The surface this nanobody covered on its target, a cupin domain-containing protein from Alphaproteobacteria, was a patch of strands and adjoining loops, with a tyrosine and an isoleucine lying among acidic side chains and small loop residues. All structures and binding outcomes described here were computed, not measured.

Target sequence: MAELLVGPTPQCRNHGDYKSSDGELMVGTWDSTPYYRRAMAYRHYELMYLLDGGVTFIDAAGTEGTFVKEDIFLVEQGASCSWDSQVHVKKVYCIYRPA

Starting nanobody: DVQLQASGGGSVQAGGSLRLSCVASQNISSFALLGWYRQVPGSQRERVALIHEDKTFYAGSVEGRFTISRDNAKNSIYLQMNNLKPEDSAVYYCRASRGREYWGQGTQVTVSS

Co-folded model of the target and the binder:
Amino acid sequence: MAELLVGPTPQCRNHGDYKSSDGELMVGTWDSTPYYRRAMAYRHYELMYLLDGGVTFIDAAGTEGTFVKEDIFLVEQGASCSWDSQVHVKKVYCIYRPA
Amino acid sequence: DVQLQASGGGSVQAGGSLRLSCVASQNISSFALLGWYRQVPGSQRERVALIHEDKTFYAGSVEGRFTISRDNAKNSIYLQMNNLKPEDSAVYYCRASRGREYWGQGTQVTVSS
Repeated sequence: MAELLVGPTPQCRNHGDYKSSDGELMVGTWDSTPYYRRAMAYRHYELMYLLDGGVTFIDAAGTEGTFVKEDIFLVEQGASCSWDSQVHVKKVYCIYRPA
Repeated sequence: DVQLQASGGGSVQAGGSLRLSCVASQNISSFALLGWYRQVPGSQRERVALIHEDKTFYAGSVEGRFTISRDNAKNSIYLQMNNLKPEDSAVYYCRASRGREYWGQGTQVTVSS
């Protein structure tokens, strides 16, 4: 992940609230200082609920999606997108990583 | 607050070329998206060309004829337009975005047959 960061390394905190016995489903909270991460393909499904801040995703076709506090959205497994947060972001996440 | 100043438009005959320029008031390397759009009266603004993470994307109608580029040292974005056709006539707008979007004021391109 460090290779995809543009600029200083962000300060992140993660708190895992739930993990299924097979390890395929994870739920938690995460927050971070601002950062830009270059496009990568997601290796999992991730449902995100933003508690604070905002983030812009840009997909392989150059389409922007900007999400803010109280938005709920899904990044599908295999989606290639960048992450751009210009303010502190806090989210609840639900990650599904099939074996 | 970012200001974009577009220039380089004009009138040309079909088959001709023009180079559009867009100068930003701030460092363009700070933006995630840099692009050119065009609009004819009564229609929606359409994307013509885009730069994202050193990759370029073009509308099918201009691919092979138009080239978007940038010069970070000059805080400038360019659109080289070759083999122009009457249907390329429009007001061309540059765009820069990172979360928020900023637009240039537009520059008129008129291609006569």

Numbering runs sequentially along each chain rather than by an antibody scheme. At the start, Ala32 and Leu33 of CDR1 rested on the target's Tyr36 and Ile58, respectively. In CDR2, His52 and Glu53 both hydrogen-bonded to that tyrosine, and Phe57 lay against target Ala61. Arg95 of CDR3 formed a salt bridge with target Glu64. Every mutation was in the binder, and each variant was compared with its parent, the best design up to that point.

The first variant, with aspartate in place of Arg95 and glutamine in place of Arg98, was predicted to bind less strongly than the parent. Arg95 had paired with target Glu64, while Arg98 only grazed target Tyr36 and Asp84. The variant could not be placed reliably, but putting an acid opposite Glu64 seemed the likelier problem.

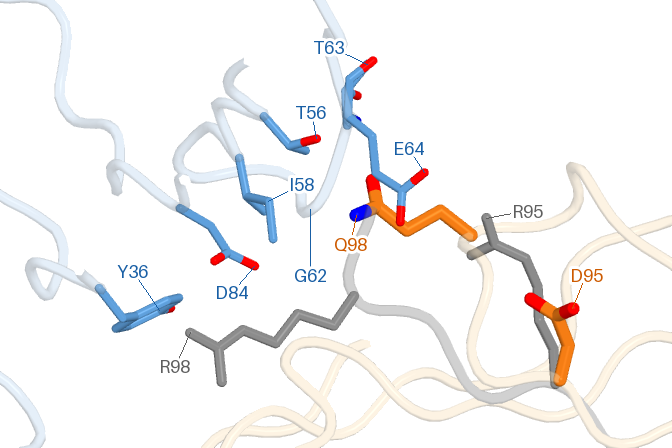
Aspartate at 95 and glutamine at 98, laid onto the parent's pose near target Tyr36, Glu64 and Asp84, with old side chains gray, new ones orange and target residues blue. These views use one predicted model apiece and draw its polar contacts as dashes; the text follows the consensus of the predictions, so the two can differ.

Tyrosine in place of both Glu53 and Ser97 gave a worse predicted binder, with no dependable pose. Ser97, in CDR3, had no steady partner, but Glu53 had lain against target Arg38 and hydrogen-bonded to Tyr36 and the Ala39 backbone. A bulky ring probably could not reproduce that arrangement.

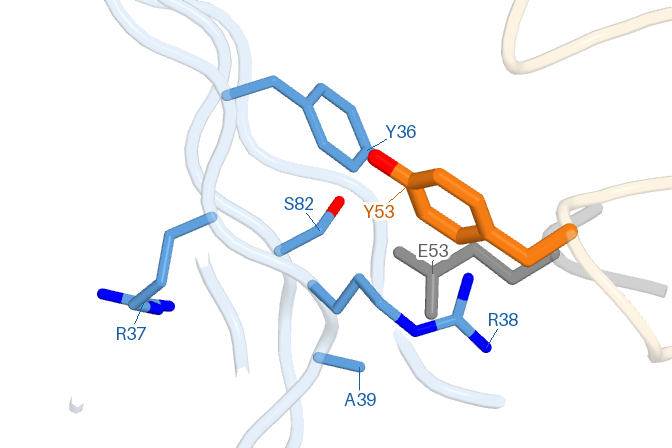
Tyrosine at 53, overlaid on the parent's pose beside target Tyr36, Arg38 and Ala39.

With tyrosine in place of Phe57 and proline in place of Ser97, the binder showed a loss in computed affinity. Phe57 had touched target Ala61, and the new contacts were uncertain. Proline may have distorted CDR3, though the added hydroxyl at 57 could also have been responsible.

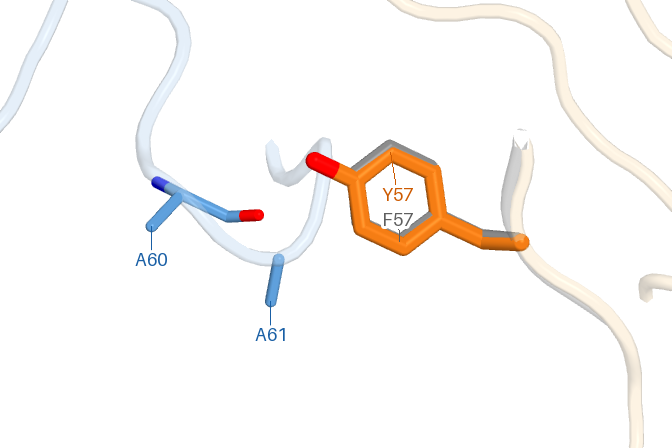
Tyrosine at 57, superimposed on the parent's pose near target Ala60 and Ala61.

Putting isoleucine in place of both Leu33 and Phe57 strengthened the modelled interaction, and this variant became the parent. Ile33 kept the contact with target Ile58 and also reached Glu64, while Ile57 sat on target Ala61 as the ring had. The beta-branched shape may have fitted better at 33, but neither mutation was tested alone.

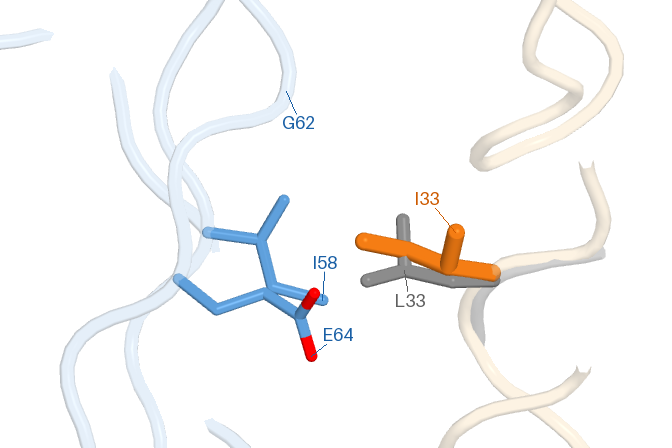
Isoleucine in place of Leu33, with target Ile58, Gly62 and Glu64.

The variant with serine in place of Arg100 and aspartate in place of Glu101 was expected to bind better, and both mutations were kept. Neither CDR3 position touched the target steadily, before or after. Elsewhere, binder Glu53 gained packing against target Ala39, and binder Ser97 lost a hydrogen bond it had been making to target Glu64. These contacts did not really explain the gain.

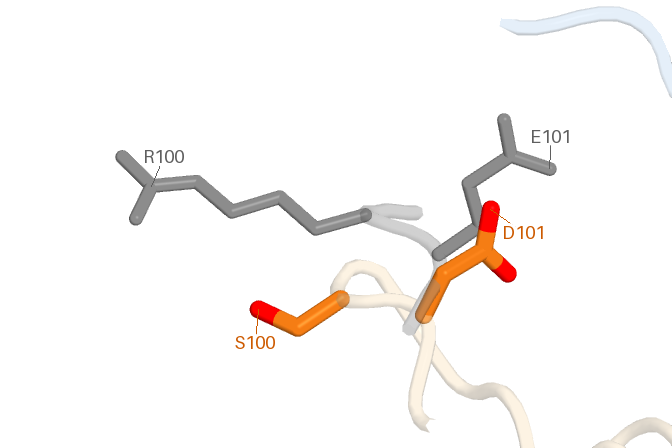
Serine at 100 and aspartate at 101, with no target residue near enough to draw.

With arginine in place of Ile33 and phenylalanine in place of Ile57, predicted binding was far weaker than the parent's. Arg33 still touched target Ile58 and formed salt bridges with Glu64 and Asp84, and Phe57 spread across target Ala60 to Gly62. However, framework Arg47 lost its hydrogen bond to the target's Ala61 backbone. The new charge pairs may not have repaid the cost of stripping water from an arginine beside a hydrophobic residue.

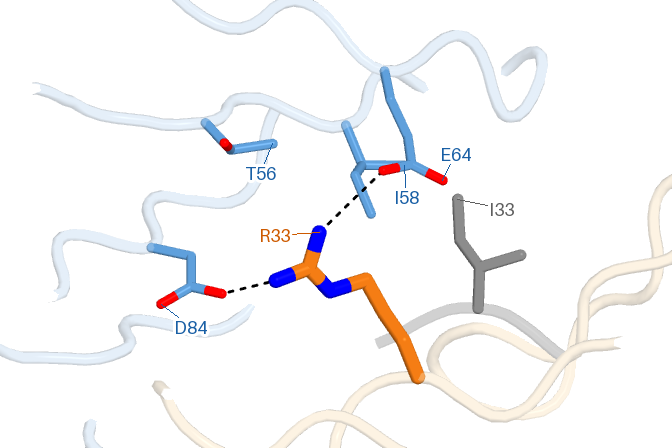
Arginine at 33 among target Ile58, Glu64 and Asp84.

Proline in place of Ala32, arginine in place of Ile33 and tyrosine in place of Ile57 made a far worse binder in the calculation. Pro32 met target Tyr36, Tyr57 covered target Ala61 and Gly62, and Arg33 bridged the same two acids. Binder Arg47 again lost its backbone bond, and Arg98 lost its salt bridge to target Asp84, suggesting that Arg33 was displacing an existing partner.

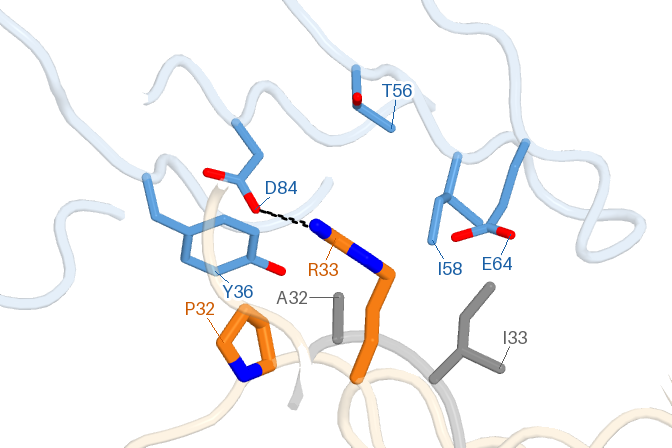
Proline at 32 and arginine at 33, with target Tyr36, Ile58, Glu64 and Asp84.

After arginine went in place of Ile33 and tyrosine in place of Glu53, predicted affinity fell steeply. No reliable pose emerged. The variant had given up both the compact side chain on target Ile58 and the carboxylate that bonded to target Tyr36 and Ala39, and either loss could have mattered.

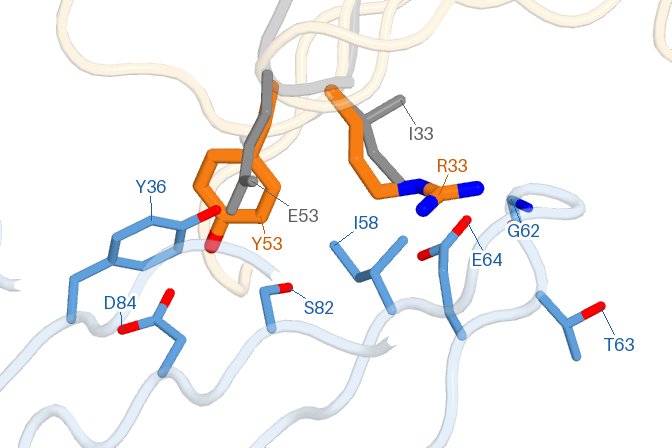
Arginine at 33 and tyrosine at 53, laid onto the parent's pose near target Tyr36, Ile58 and Glu64.

Proline in place of Ala32, together with tyrosine in place of Arg98, strengthened the predicted interaction, and both were carried forward. Ala32 had by then only brushed target Ile58, whereas Pro32 packed against target Tyr36. Binder Ile33 joined it there, leaving target Glu64. Tyr98 traded the salt bridge with target Asp84 for packing on Val6 and hydrogen bonds to the backbone of Val6 and Gly7. Covering Tyr36 and engaging that loop plausibly outweighed the lost charge pair.

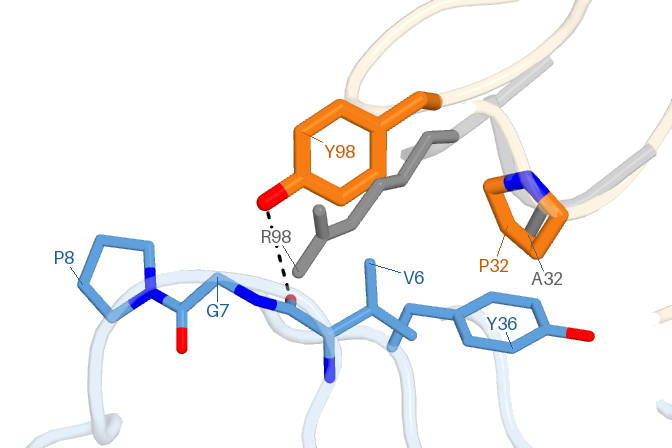
Proline at 32 and tyrosine at 98 near target Val6, Gly7 and Tyr36, with the old binder laid onto the new pose.

The variant with serine in place of Glu53 and threonine in place of Ser97 was expected to bind far worse. Its placement was uncertain, but serine was probably too short to span target Tyr36 and Ala39 as glutamate had. Threonine may also have disturbed the hydrogen bond from Ser97 to target Gln86.

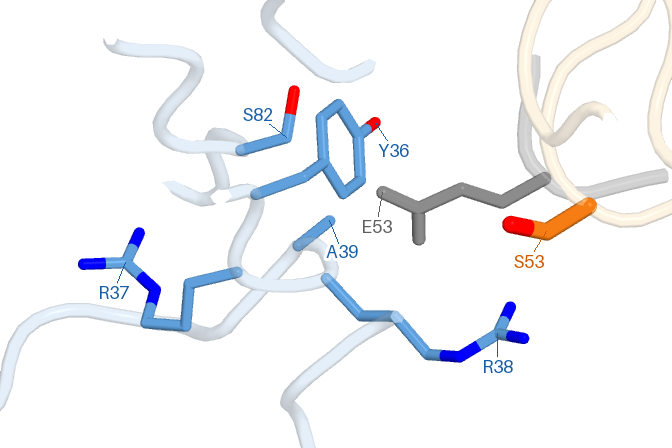
Serine at 53, overlaid on the parent's pose by target Tyr36, Arg38 and Ala39.

With leucine in place of both Ser30 and Glu53, and glutamine in place of Ser97, modelled binding was much weaker than the parent's, and no pose was convincing. Ser30 of CDR1 had only skimmed target Val6, and Ser97 had bonded to target Gln86. Leucine at 53 offered similar bulk to glutamate but none of its side-chain hydrogen bonds, a likely contributor.

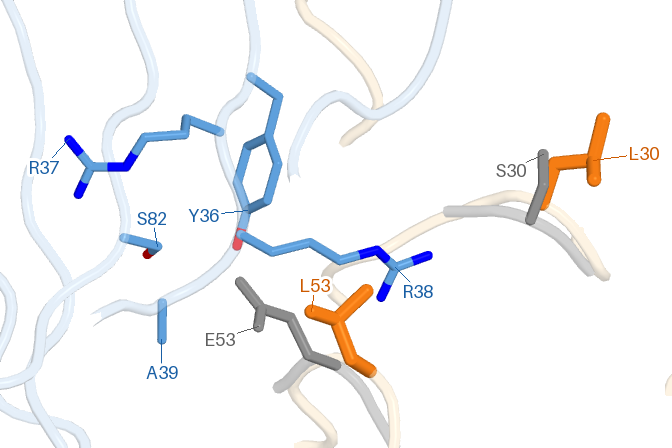
Leucines at 30 and 53, superimposed on the parent's pose with target Tyr36, Arg38 and Ala39.

Arginine in place of Ile33 and valine in place of Ser100 produced a far worse predicted binder that could not be positioned with confidence. Ser100 had scarcely reached target Gln86, whereas Ile33 lay against target Tyr36 and Ile58, so suspicion fell mainly on the arginine.

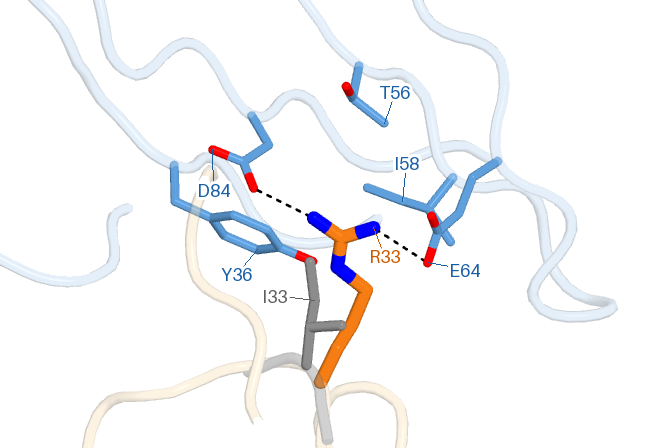
Arginine at 33 with target Tyr36, Ile58, Glu64 and Asp84.

With valine in place of Arg95 and proline in place of Asp101, the binder suffered a large loss in computed affinity and had no trustworthy pose. Valine could not replace the salt bridge to target Glu64. Asp101 had made only glancing contact with target Gln86, although proline there could have reshaped the loop.

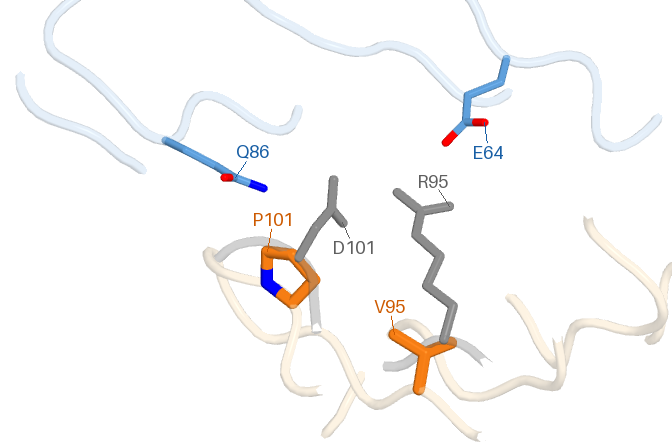
Valine at 95 and proline at 101, with target Glu64 and Gln86.

Putting isoleucine in place of Pro32 and phenylalanine in place of Leu50 greatly weakened the modelled interaction. Ile32 kept target Tyr36 and added Val6, but position 50, in CDR2, moved from target Ile58 to Gly62. Binder Ile33 and Glu53 lost their packing on Tyr36, and Ile57 came off target Ala61. The larger side chains seemed to have unseated their neighbours.

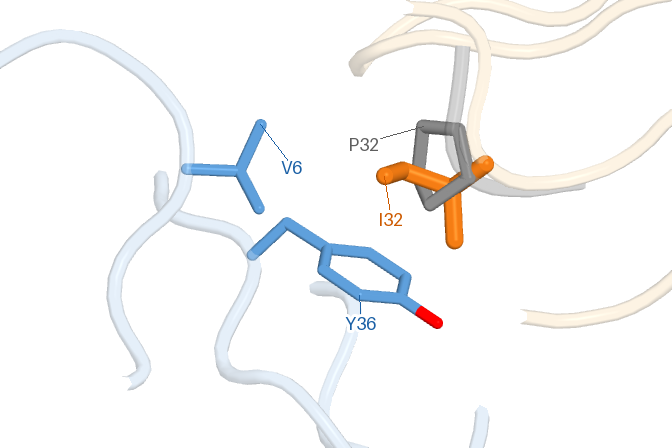
Isoleucine at 32 beside target Val6 and Tyr36.

The variant with glutamate in place of Ser100 and tryptophan in place of Asp101 was predicted to bind far worse. Both old residues had just brushed target Gln86, as Glu100 still did, while Trp101 lay across target Thr56, Asp84 and Gln86 and hydrogen-bonded to Asp84. Meanwhile, binder Arg47, Ile57 and Ser97 lost contacts with target Gly62, Ala61 and Gln86, respectively. Accommodating the indole may have shifted the rest of the interface.

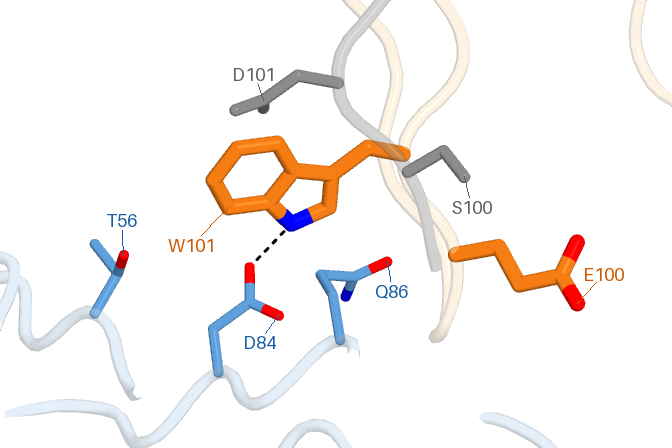
Glutamate at 100 and tryptophan at 101, with target Thr56, Asp84 and Gln86.

With methionine in place of Ile57, valine in place of Ser97 and phenylalanine in place of Gly99, predicted binding was stronger than the parent's, and all three were kept. Met57 retained the contacts with target Ala61 and Gly62. Val97 gave up the hydrogen bond to target Gln86, but binder Asp101 formed one. Where glycine had hardly touched the target, Phe99 settled against its Pro8, Pro34 and Tyr35. That new nonpolar contact was an attractive explanation, though no variant isolated it.

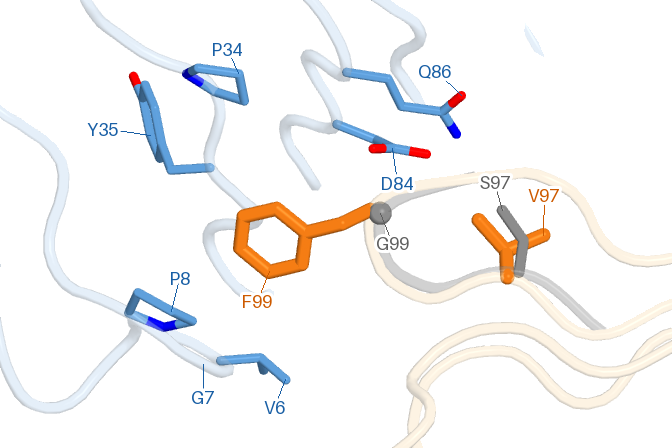
Valine at 97 and phenylalanine at 99, with target Pro8, Pro34, Tyr35 and Gln86.

That variant was the best overall, with a confidently modelled interface and far better predicted binding than the starting nanobody.

Final sequence: DVQLQASGGGSVQAGGSLRLSCVASQNISSFPILGWYRQVPGSQRERVALIHEDKTMYAGSVEGRFTISRDNAKNSIYLQMNNLKPEDSAVYYCRAVYFSDYWGQGTQVTVSS

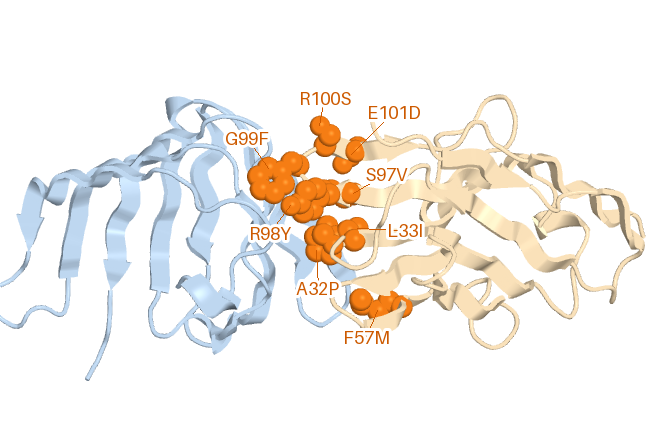
The final complex, with the target pale blue, the binder pale orange and side chains that differ from the start as orange spheres.

The predictions favored compact nonpolar residues, Pro32 and Ile33, over the target's Tyr36 and Ile58. Around them lay specific polar contacts: His52 bonded to target Tyr36 and Ser82, Glu53 to target Tyr36 and the Ala39 backbone, and Asp101 to target Gln86, while Arg47 and Arg95 paired with target Glu64. The better designs also carried an aliphatic residue at 57 against target Ala61 and Gly62, and aromatics at 98 and 99 against the target's Val6 to Pro8 loop, Pro34 and Tyr35.

The predictions disfavored variants that replaced binder Glu53 or Arg95, put arginine at 33, or added bulk at 32 and 50 or at 100 and 101, although each such change came with other mutations. Extra salt bridges and large rings did not help when established contacts were lost around them.